The target is an RNase III domain-containing protein from Pyricularia.

Target sequence: MSQAIEGIQTKIGHTFGNQRLCDEALTAAGVTLRMSATSQVHHLDGNAALALIGDGILQIGVGLRSRGLGESKGEASDRLKNIVSNKNLASIFDTAQLGPHVIGNPSQWGAISAKTKATVVEALLGAVYVDAGIEAAFAVMRHLQIE

Starting nanobody, numbered sequentially along the chain: QVQLQESGGGLVQAGGSLTLSCAVSGLTSSINMTGWFRQAPGKEREFVAAITTDTDLEYYTDSVKGRFTISRDNAKNTVFLQMNSLKPEDTAVYYCAAKHSDKPFGYNLRESMDYWGQGTQVTVSS

Structure prediction before any mutation:
């Protein structure tokens, strides 16, 4: 097991059964990841597929909390927009100190953009969901303090 | 420490193939990723492909996807880059590089590498 994977698991509060999901989630756009599920080879555009799943997880989690709080449709929509914004997700990324774990191929000077940071948070949630289901993903949301 | 020795470079016509090898020696149990970078004249050294030791995940820059394949032979501590459908744009010095197992991956893969080989020239003529 990679030492990098052990560090990221502590930071997000999830132990992966399939460590390849973790590596996929940490791979930024511009790097193609080749992985084989059983006998087939998949070429992935970084973490984009997992991030799409993670975006759905965020919507479900926020929606469930909003329903539990009795928020109006407008209140729920405003809260969701704030929670899933690149600004907010990048802040969560920074607070959790995820930067050292991201795999990328930046052109020069190496700064991780807010969009890349947000996408990594989404992709990690997607990876946790694929690895261990929705309740594990919600536990990671709570661990990272994503309302 | 870790030493990296590349071999297999040379001159090839466009559309041809080459296999590069990287022999990894020394304290090899400390390595969690080995890969290839390339540098054309007047350009920065750029990432080409890498493979992880524990999970055997393969990473490629987009311009080589589907044409290049990275692999490793654990028994011999050797990493290979099979380069097919070569183009003149692939002309460069190719460097093997390796990353220490105690460090997280870095966003800039080039700057994350701890060990570098001397390089081997690949020239693709049109």
């Amino acid at each position: 097991m990679s030492q990098a994977i052990e560090g990221i698991q502590t930071k997000i509060g999830h132990t992966f059964g399939n460590q390849r999901l973790c590596d996929e989630a940490l791979t930024a756009a511009g790097v193609t990841l080749r992985m084989s599920a059983t006998s087939q080879v998949h070429h992935l555009d970084g973490n984009a597929a997992l991030a799409l799943i993670g975006d759905g997880i965020l919507q479900i989690g926020v929606g469930l909390r909003s329903r539990g709080l009795g928020e109006s449709k407008g209140e729920a929509s405003d809260r969701l927009k704030n929670i899933v914004s690149n600004k907010n997700l990048a802040s969560i990324f920074d607070t959790a100190q995820l930067g050292p774990h991201v795999i990328g191929n930046p052109s020069q000077w190496g700064a991780i953009s807010a969009k890349t940071k947000a996408t990594v948070v989404e992709a990690l949630l997607g990876a946790v969901y694929v690895d261990a289901g929705i309740e594990a993903a919600f536990a990671v949301m709570r661990h990272l303090q994503i309302e | 420490q870790v030493q990296l020795q590349e071999s297999g470079g040379g001159l090839v016509q466009a559309g041809g193939s080459l296999t590069l090898s990287c022999a990894v020696s020394g304290l090899t149990s400390s390595i969690n990723m080995t890969g290839w970078f390339r540098q054309a004249p007047g350009k920065e050294r750029e990432f080409v492909a890498a493979i992880t030791t524990d999970t055997d995940l393969e990473y490629y820059t987009d311009s080589v996807k589907g044409r290049f394949t990275i692999s490793r032979d654990n028994a011999k501590n050797t990493v290979f880059l099979q380069m097919n459908s070569l183009k003149p744009e692939d002309t460069a010095v190719y460097y093997c590089a390796a990353k220490h197992s105690d460090k997280p991956f870095g966003y800039n893969l080039r700057e994350s590498m701890d060990y570098w080989g001397q390089g081997t020239q690949v020239t693709v003529s049109s």

All the structures and effects described here come from computer prediction, not measurement.

The first step pairs Thr52Met in the binder's CDR2 with Ser101Tyr in CDR3. Predicted verdict: a large gain over the starting design. Neither original residue has a steady contact, and their larger replacements only graze the target, Met52 at Asp23 and Ile103, and Tyr101 at Gln3. Elsewhere, binder Tyr107 gains packing against target Thr116 but loses a backbone hydrogen bond to target Gly104, while binder Glu111 settles against target Trp109. These modest shifts don't fully explain the gain, and neither mutation can claim it alone. Both go forward in the template, the best design so far.

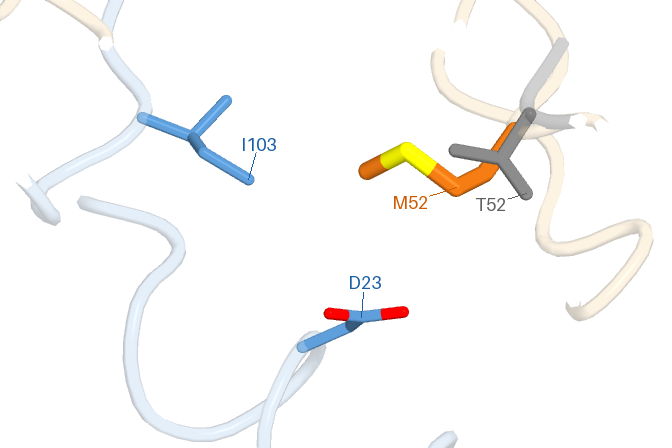
Thr52Met beside target Asp23 and Ile103, with the old side chain in gray, the new one in orange and target residues in blue. Only one of the repeated predictions is pictured each time, with dashes for its possible hydrogen bonds; only those that persist from model to model count as bonds in the text.

Next come Leu57Pro in CDR2 and Tyr107Leu in CDR3, and predicted binding is far down against the template. Binder Leu57 normally rests on target Asp23, Leu33 and Met35. Binder Tyr107 nestles among target Ala28, Val102, Gly104, Pro106, Ile112 and Thr116, and shares a backbone hydrogen bond with Val102. The variant has no reliable docked structure. Proline may distort CDR2, and leucine may fill the tyrosine's site poorly, but this step can't separate the two. The template stays.

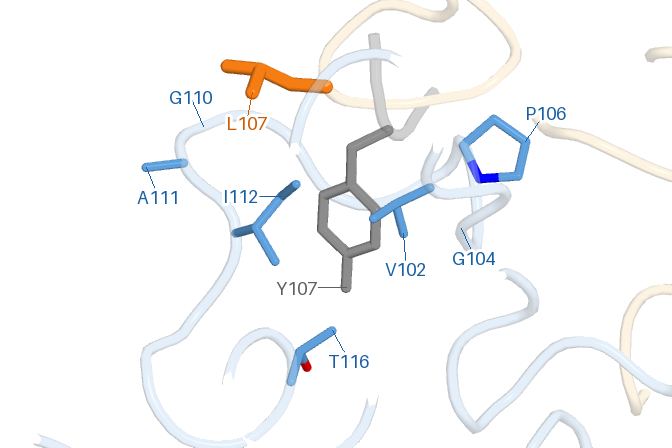
Tyr107Leu with target Val102, Gly104, Pro106 and Ile112.

Now take Tyr107Leu on its own. The predicted call is that it sharply reduces binding. Leucine keeps the contact with target Ile112 but otherwise shifts to Gly110 and Ala111, giving up the rest of the tyrosine's packing and the hydrogen bond to Val102. Binder Leu109 also loses its backbone bond to target Gly104, and binder Phe47 leaves target Asn105. A branched side chain apparently can't seat the loop as tyrosine does. This mutation could account for the previous loss by itself, so the cost of Leu57Pro remains unknown.

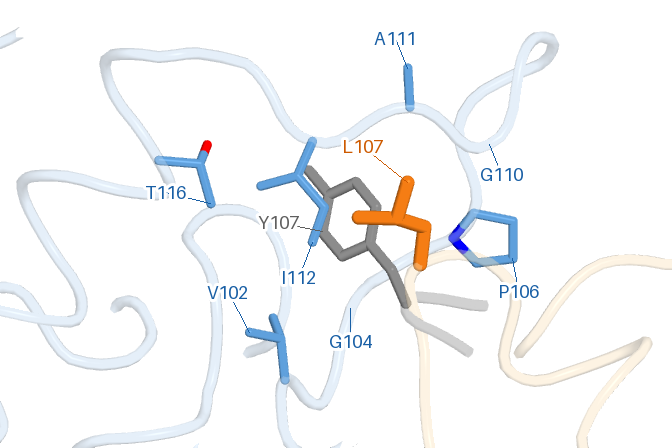
Tyr107Leu with target Gly110, Ala111 and Ile112 among the surrounding residues.

Pro104Val, in CDR3, yields a binder predicted to grip the target much less firmly than the template does. Valine touches target Pro100 just as proline did, so the differences lie elsewhere: binder Tyr107 loses target Ala28 and Thr116, and binder Glu111 loses target Trp109. Proline restricts the backbone, and it may be holding the loop in a shape that positions these other residues. It stays in place.

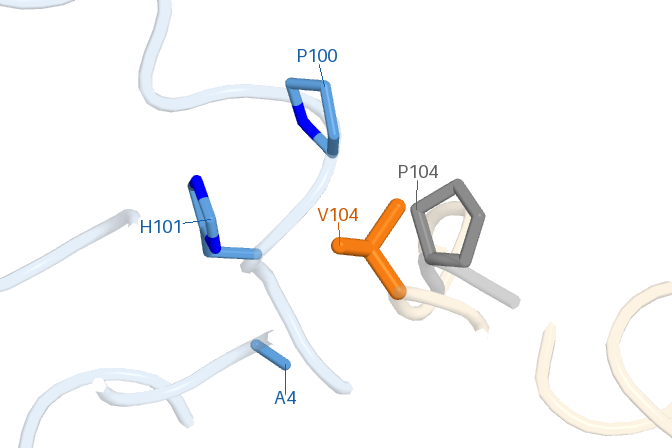
Pro104Val near target Ala4, Pro100 and His101.

Here's my read on Thr55Arg in CDR2 together with Tyr107Thr: probably a large loss in predicted affinity. In the template, binder Thr55 lies against target Gln19 and Arg20, with hydrogen bonds to Arg20 and Asp23. The variant can't be placed on the target with confidence. Arginine could bring a bulky positive group close to target Arg20, while threonine at 107 is far too short to cover the tyrosine's site. Either might be responsible, and neither is kept.

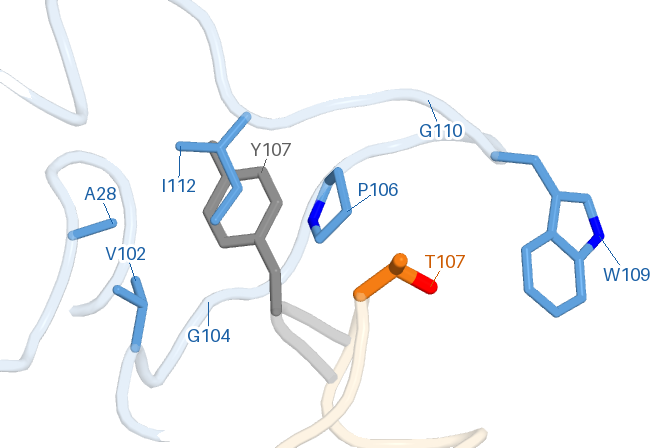
Tyr107Thr, laid onto the earlier design's pose, with target Ala28, Val102, Gly104 and Ile112.

The predicted effect of Glu58Ser in CDR2 plus Asn108Asp in CDR3 is strongly detrimental. Binder Glu58 engages target Arg34 through packing, a backbone hydrogen bond and a salt bridge, and binder Asn108 leans on target Pro106. No dependable binding mode emerges for the variant. Serine can't form the salt bridge, and aspartate would put a charge beside a nonpolar ring, so there are plausible costs at both positions. The template is unchanged.

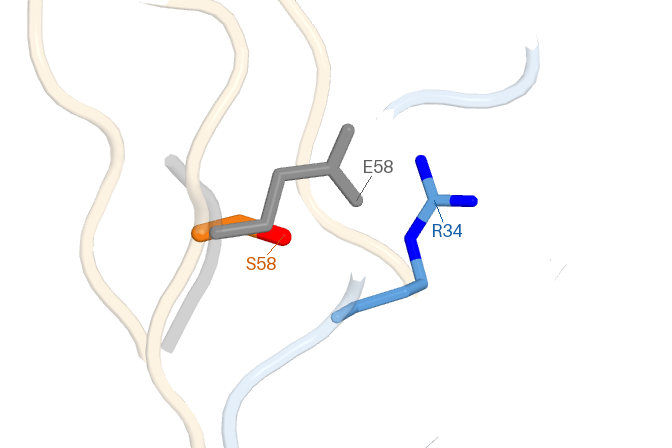
Glu58Ser opposite target Arg34.

The next step is Tyr107Phe. Predicted verdict: a large loss. Phenylalanine keeps the aromatic ring that packs around target Val102, Gly104 and Ile112, yet the prediction no longer settles on a clear complex. Only the hydroxyl has gone, which suggests that it matters. The contacts don't show why, since the tyrosine's identified hydrogen bond uses its backbone. Tyrosine is retained.

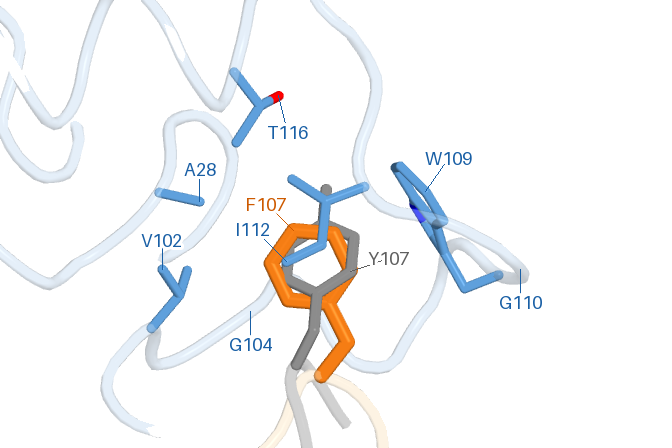
Tyr107Phe among target Ala28, Val102, Gly104, Ile112 and Thr116.

With Leu109His in the binder's CDR3, predicted binding falls far below the template's. Leu109 packs against target Ile103 and makes a backbone hydrogen bond with target Gly104. With histidine, the binder's position becomes uncertain. A flat, polar ring is likely a poor partner for isoleucine, and losing that fit could disturb the backbone pairing too. Leucine stays.

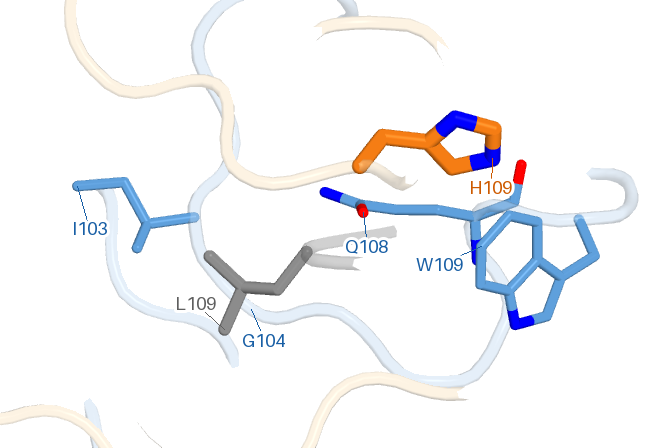
Leu109His with target Ile103, Gly104, Gln108 and Trp109.

Then consider Glu58Arg with Leu109Ile. The predicted call is much weaker binding, and there is no trustworthy complex to inspect. Arginine replaces the binder's salt bridge to target Arg34 with a meeting of like charges. Isoleucine is still hydrophobic, but it branches closer to the backbone than leucine and may fit differently against target Ile103. Repulsion is a tempting explanation, though the pair doesn't isolate it. Both mutations are dropped.

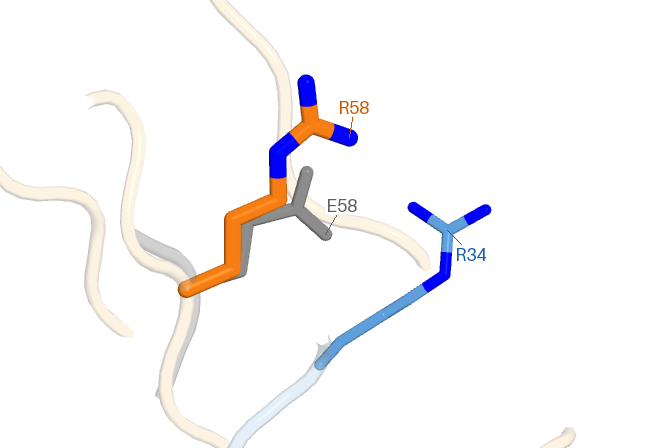
Glu58Arg, laid onto the earlier design's pose, opposite target Arg34.

Met52Lys yields a binder predicted to grip the target more firmly than the template does. Where methionine only brushed target Asp23 and Ile103, lysine packs against Asp23 and forms a salt bridge with it. Its long, positively charged side chain seems well suited to reaching this acidic helix residue. Binder Lys65 loses its contact with target His43, but the balance is still favorable. The new template carries Lys52 and Tyr101.

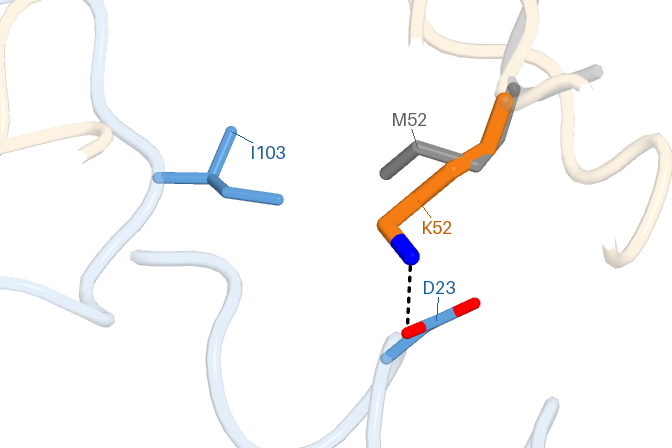
Met52Lys beside target Asp23 and Ile103.

My read on Tyr107His: predicted affinity probably drops a long way. Histidine makes only glancing contact with target Gly104 and Gly110, in place of the tyrosine's broad packing and its backbone bond to Val102. Over in CDR2, binder Leu57 also loses target Met35. Taken with leucine and phenylalanine, this suggests that the site depends on tyrosine's particular combination of length, shape and polarity. The template keeps it.

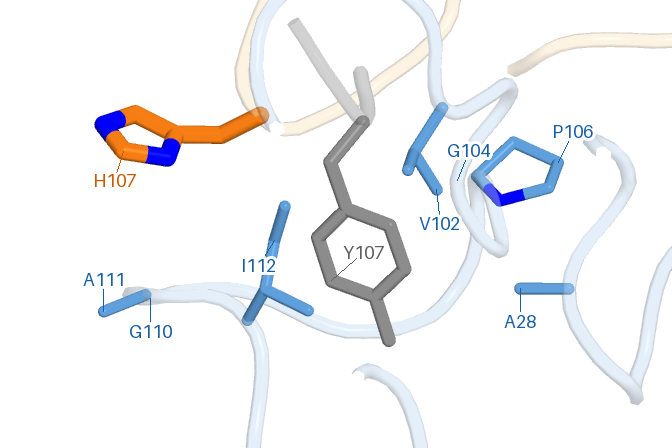
Tyr107His with target Val102, Gly104, Gly110 and Ile112.

The predicted effect of Leu57Arg and Tyr59Glu, both in CDR2, is heavily unfavorable. Binder Leu57 covers target Asp23, Leu33 and Met35, while binder Tyr59 covers target Thr27, Val31, Leu33 and Ile103. The variant finds no convincing placement. Much of this surface is nonpolar, and burying charges against it would likely cost water interactions with little in return. The share of each mutation is unknown, and neither goes forward.

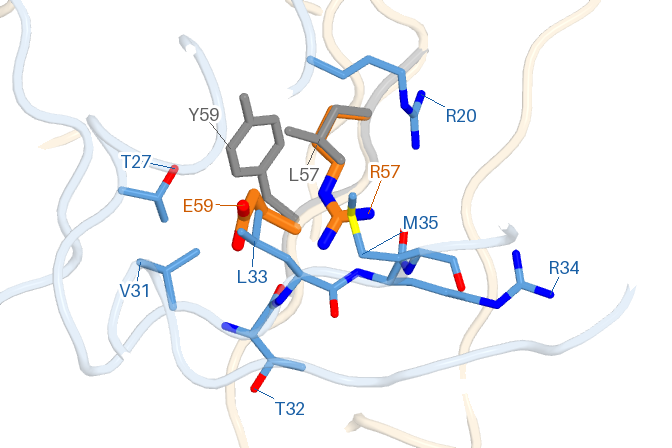
Leu57Arg and Tyr59Glu, laid onto the earlier design's pose, with target Thr27, Val31, Leu33 and Met35.

Lys52Leu and Pro104Gly come together in the next step. Predicted verdict: a large loss, with the docking left unresolved. Leucine can't maintain the binder's salt bridge to target Asp23. Glycine removes the ring that rests on target Pro100 and probably loosens CDR3. That would fit the loop-shaping role suggested by Pro104Val, although the two effects can't be separated here. The template stands.

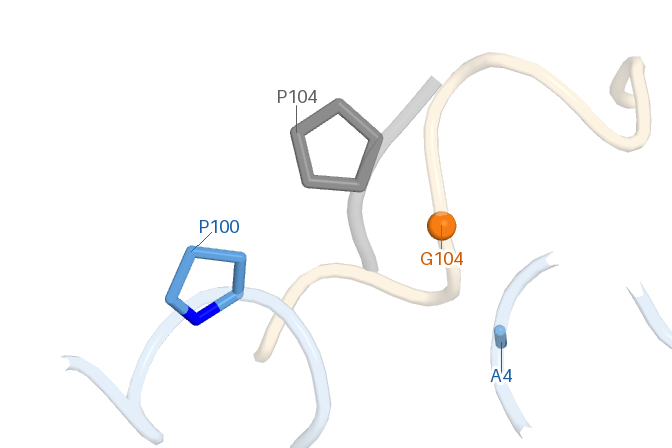
Pro104Gly near target Ala4 and Pro100.

With Phe105Leu and Gly106Ala in the binder's CDR3, predicted binding is well below the template's. Leu105 keeps phenylalanine's backbone bond to target Pro100 and its packing on Ile103, and adds His101. Ala106 loses the backbone bond that glycine made to Pro100 and just skims target Val102. Binder Pro104 also leaves target Pro100, and binder Leu109 loses its bond to target Gly104. New contacts elsewhere, including a hydrogen bond from binder Thr61 to target Asn105, don't compensate. The loop may need glycine's freedom to turn, but the leucine could contribute too, and both are set aside.

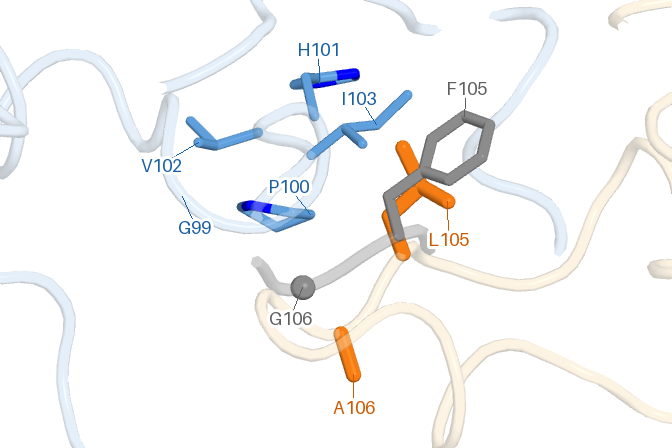
Phe105Leu and Gly106Ala along target Gly99, Pro100, His101, Val102 and Ile103.

Consider Asp102Ser, also in CDR3. The predicted call is that it does essentially nothing to binding. Neither aspartate nor serine has a lasting contact with the target, so the charge seems dispensable here. Binder Lys65 regains target His43 without a noticeable benefit, and the template keeps Asp102.

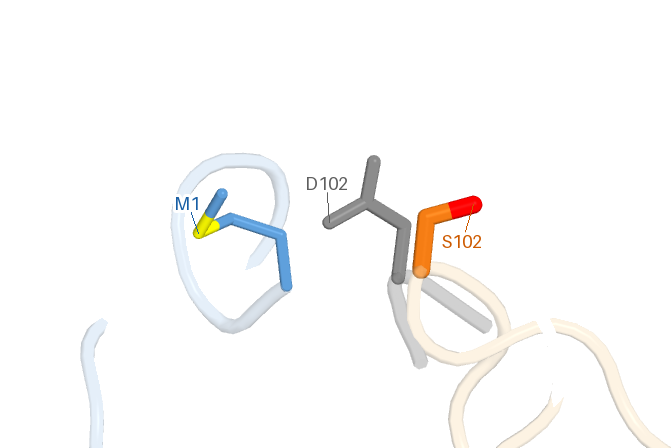
Asp102Ser with target Met1.

The best design overall carries Thr52Lys and Ser101Tyr relative to the start. It is predicted to bind far better than the starting nanobody, with a confidently modelled interface.

Final sequence: QVQLQESGGGLVQAGGSLTLSCAVSGLTSSINMTGWFRQAPGKEREFVAAIKTDTDLEYYTDSVKGRFTISRDNAKNTVFLQMNSLKPEDTAVYYCAAKHYDKPFGYNLRESMDYWGQGTQVTVSS

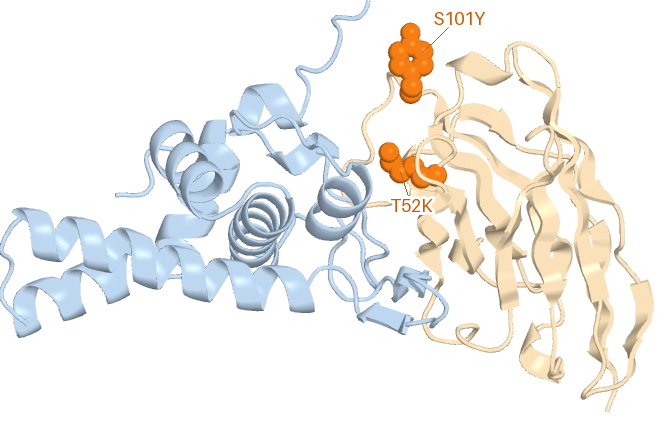
The final complex, with the target in pale blue, the binder in pale orange and the side chains changed by Thr52Lys and Ser101Tyr as orange spheres.

The predictions favor a binder that holds this target in two places. In the first, CDR3 follows the target loop from Pro100 to Pro106, making backbone hydrogen bonds along the way. Single mutations point to tyrosine at binder position 107, proline at 104 and leucine at 109, facing target Ile103. Binder Phe105, Gly106 and Asn108 also touch this loop and look worth keeping, though they change only in pairs.

In the second, CDR2 meets the target's helix and strand. The clearest preference is for a positive side chain, lysine, at binder position 52, opposite target Asp23. Paired mutations more tentatively support a small polar Thr55, an acidic Glu58 against target Arg34, and Leu57 and Tyr59 over the nonpolar patch around target Leu33. The framework adds untested contacts, including hydrogen bonds from binder Tyr60 and Asp62 to target Thr32.

The predictions argue against replacing binder Tyr107, even with phenylalanine, and against changes likely to reshape CDR3. They also suggest avoiding charges on the nonpolar patch and a positive residue opposite target Arg34. Binder position 102, which makes no steady contact, accepts serine as readily as aspartate.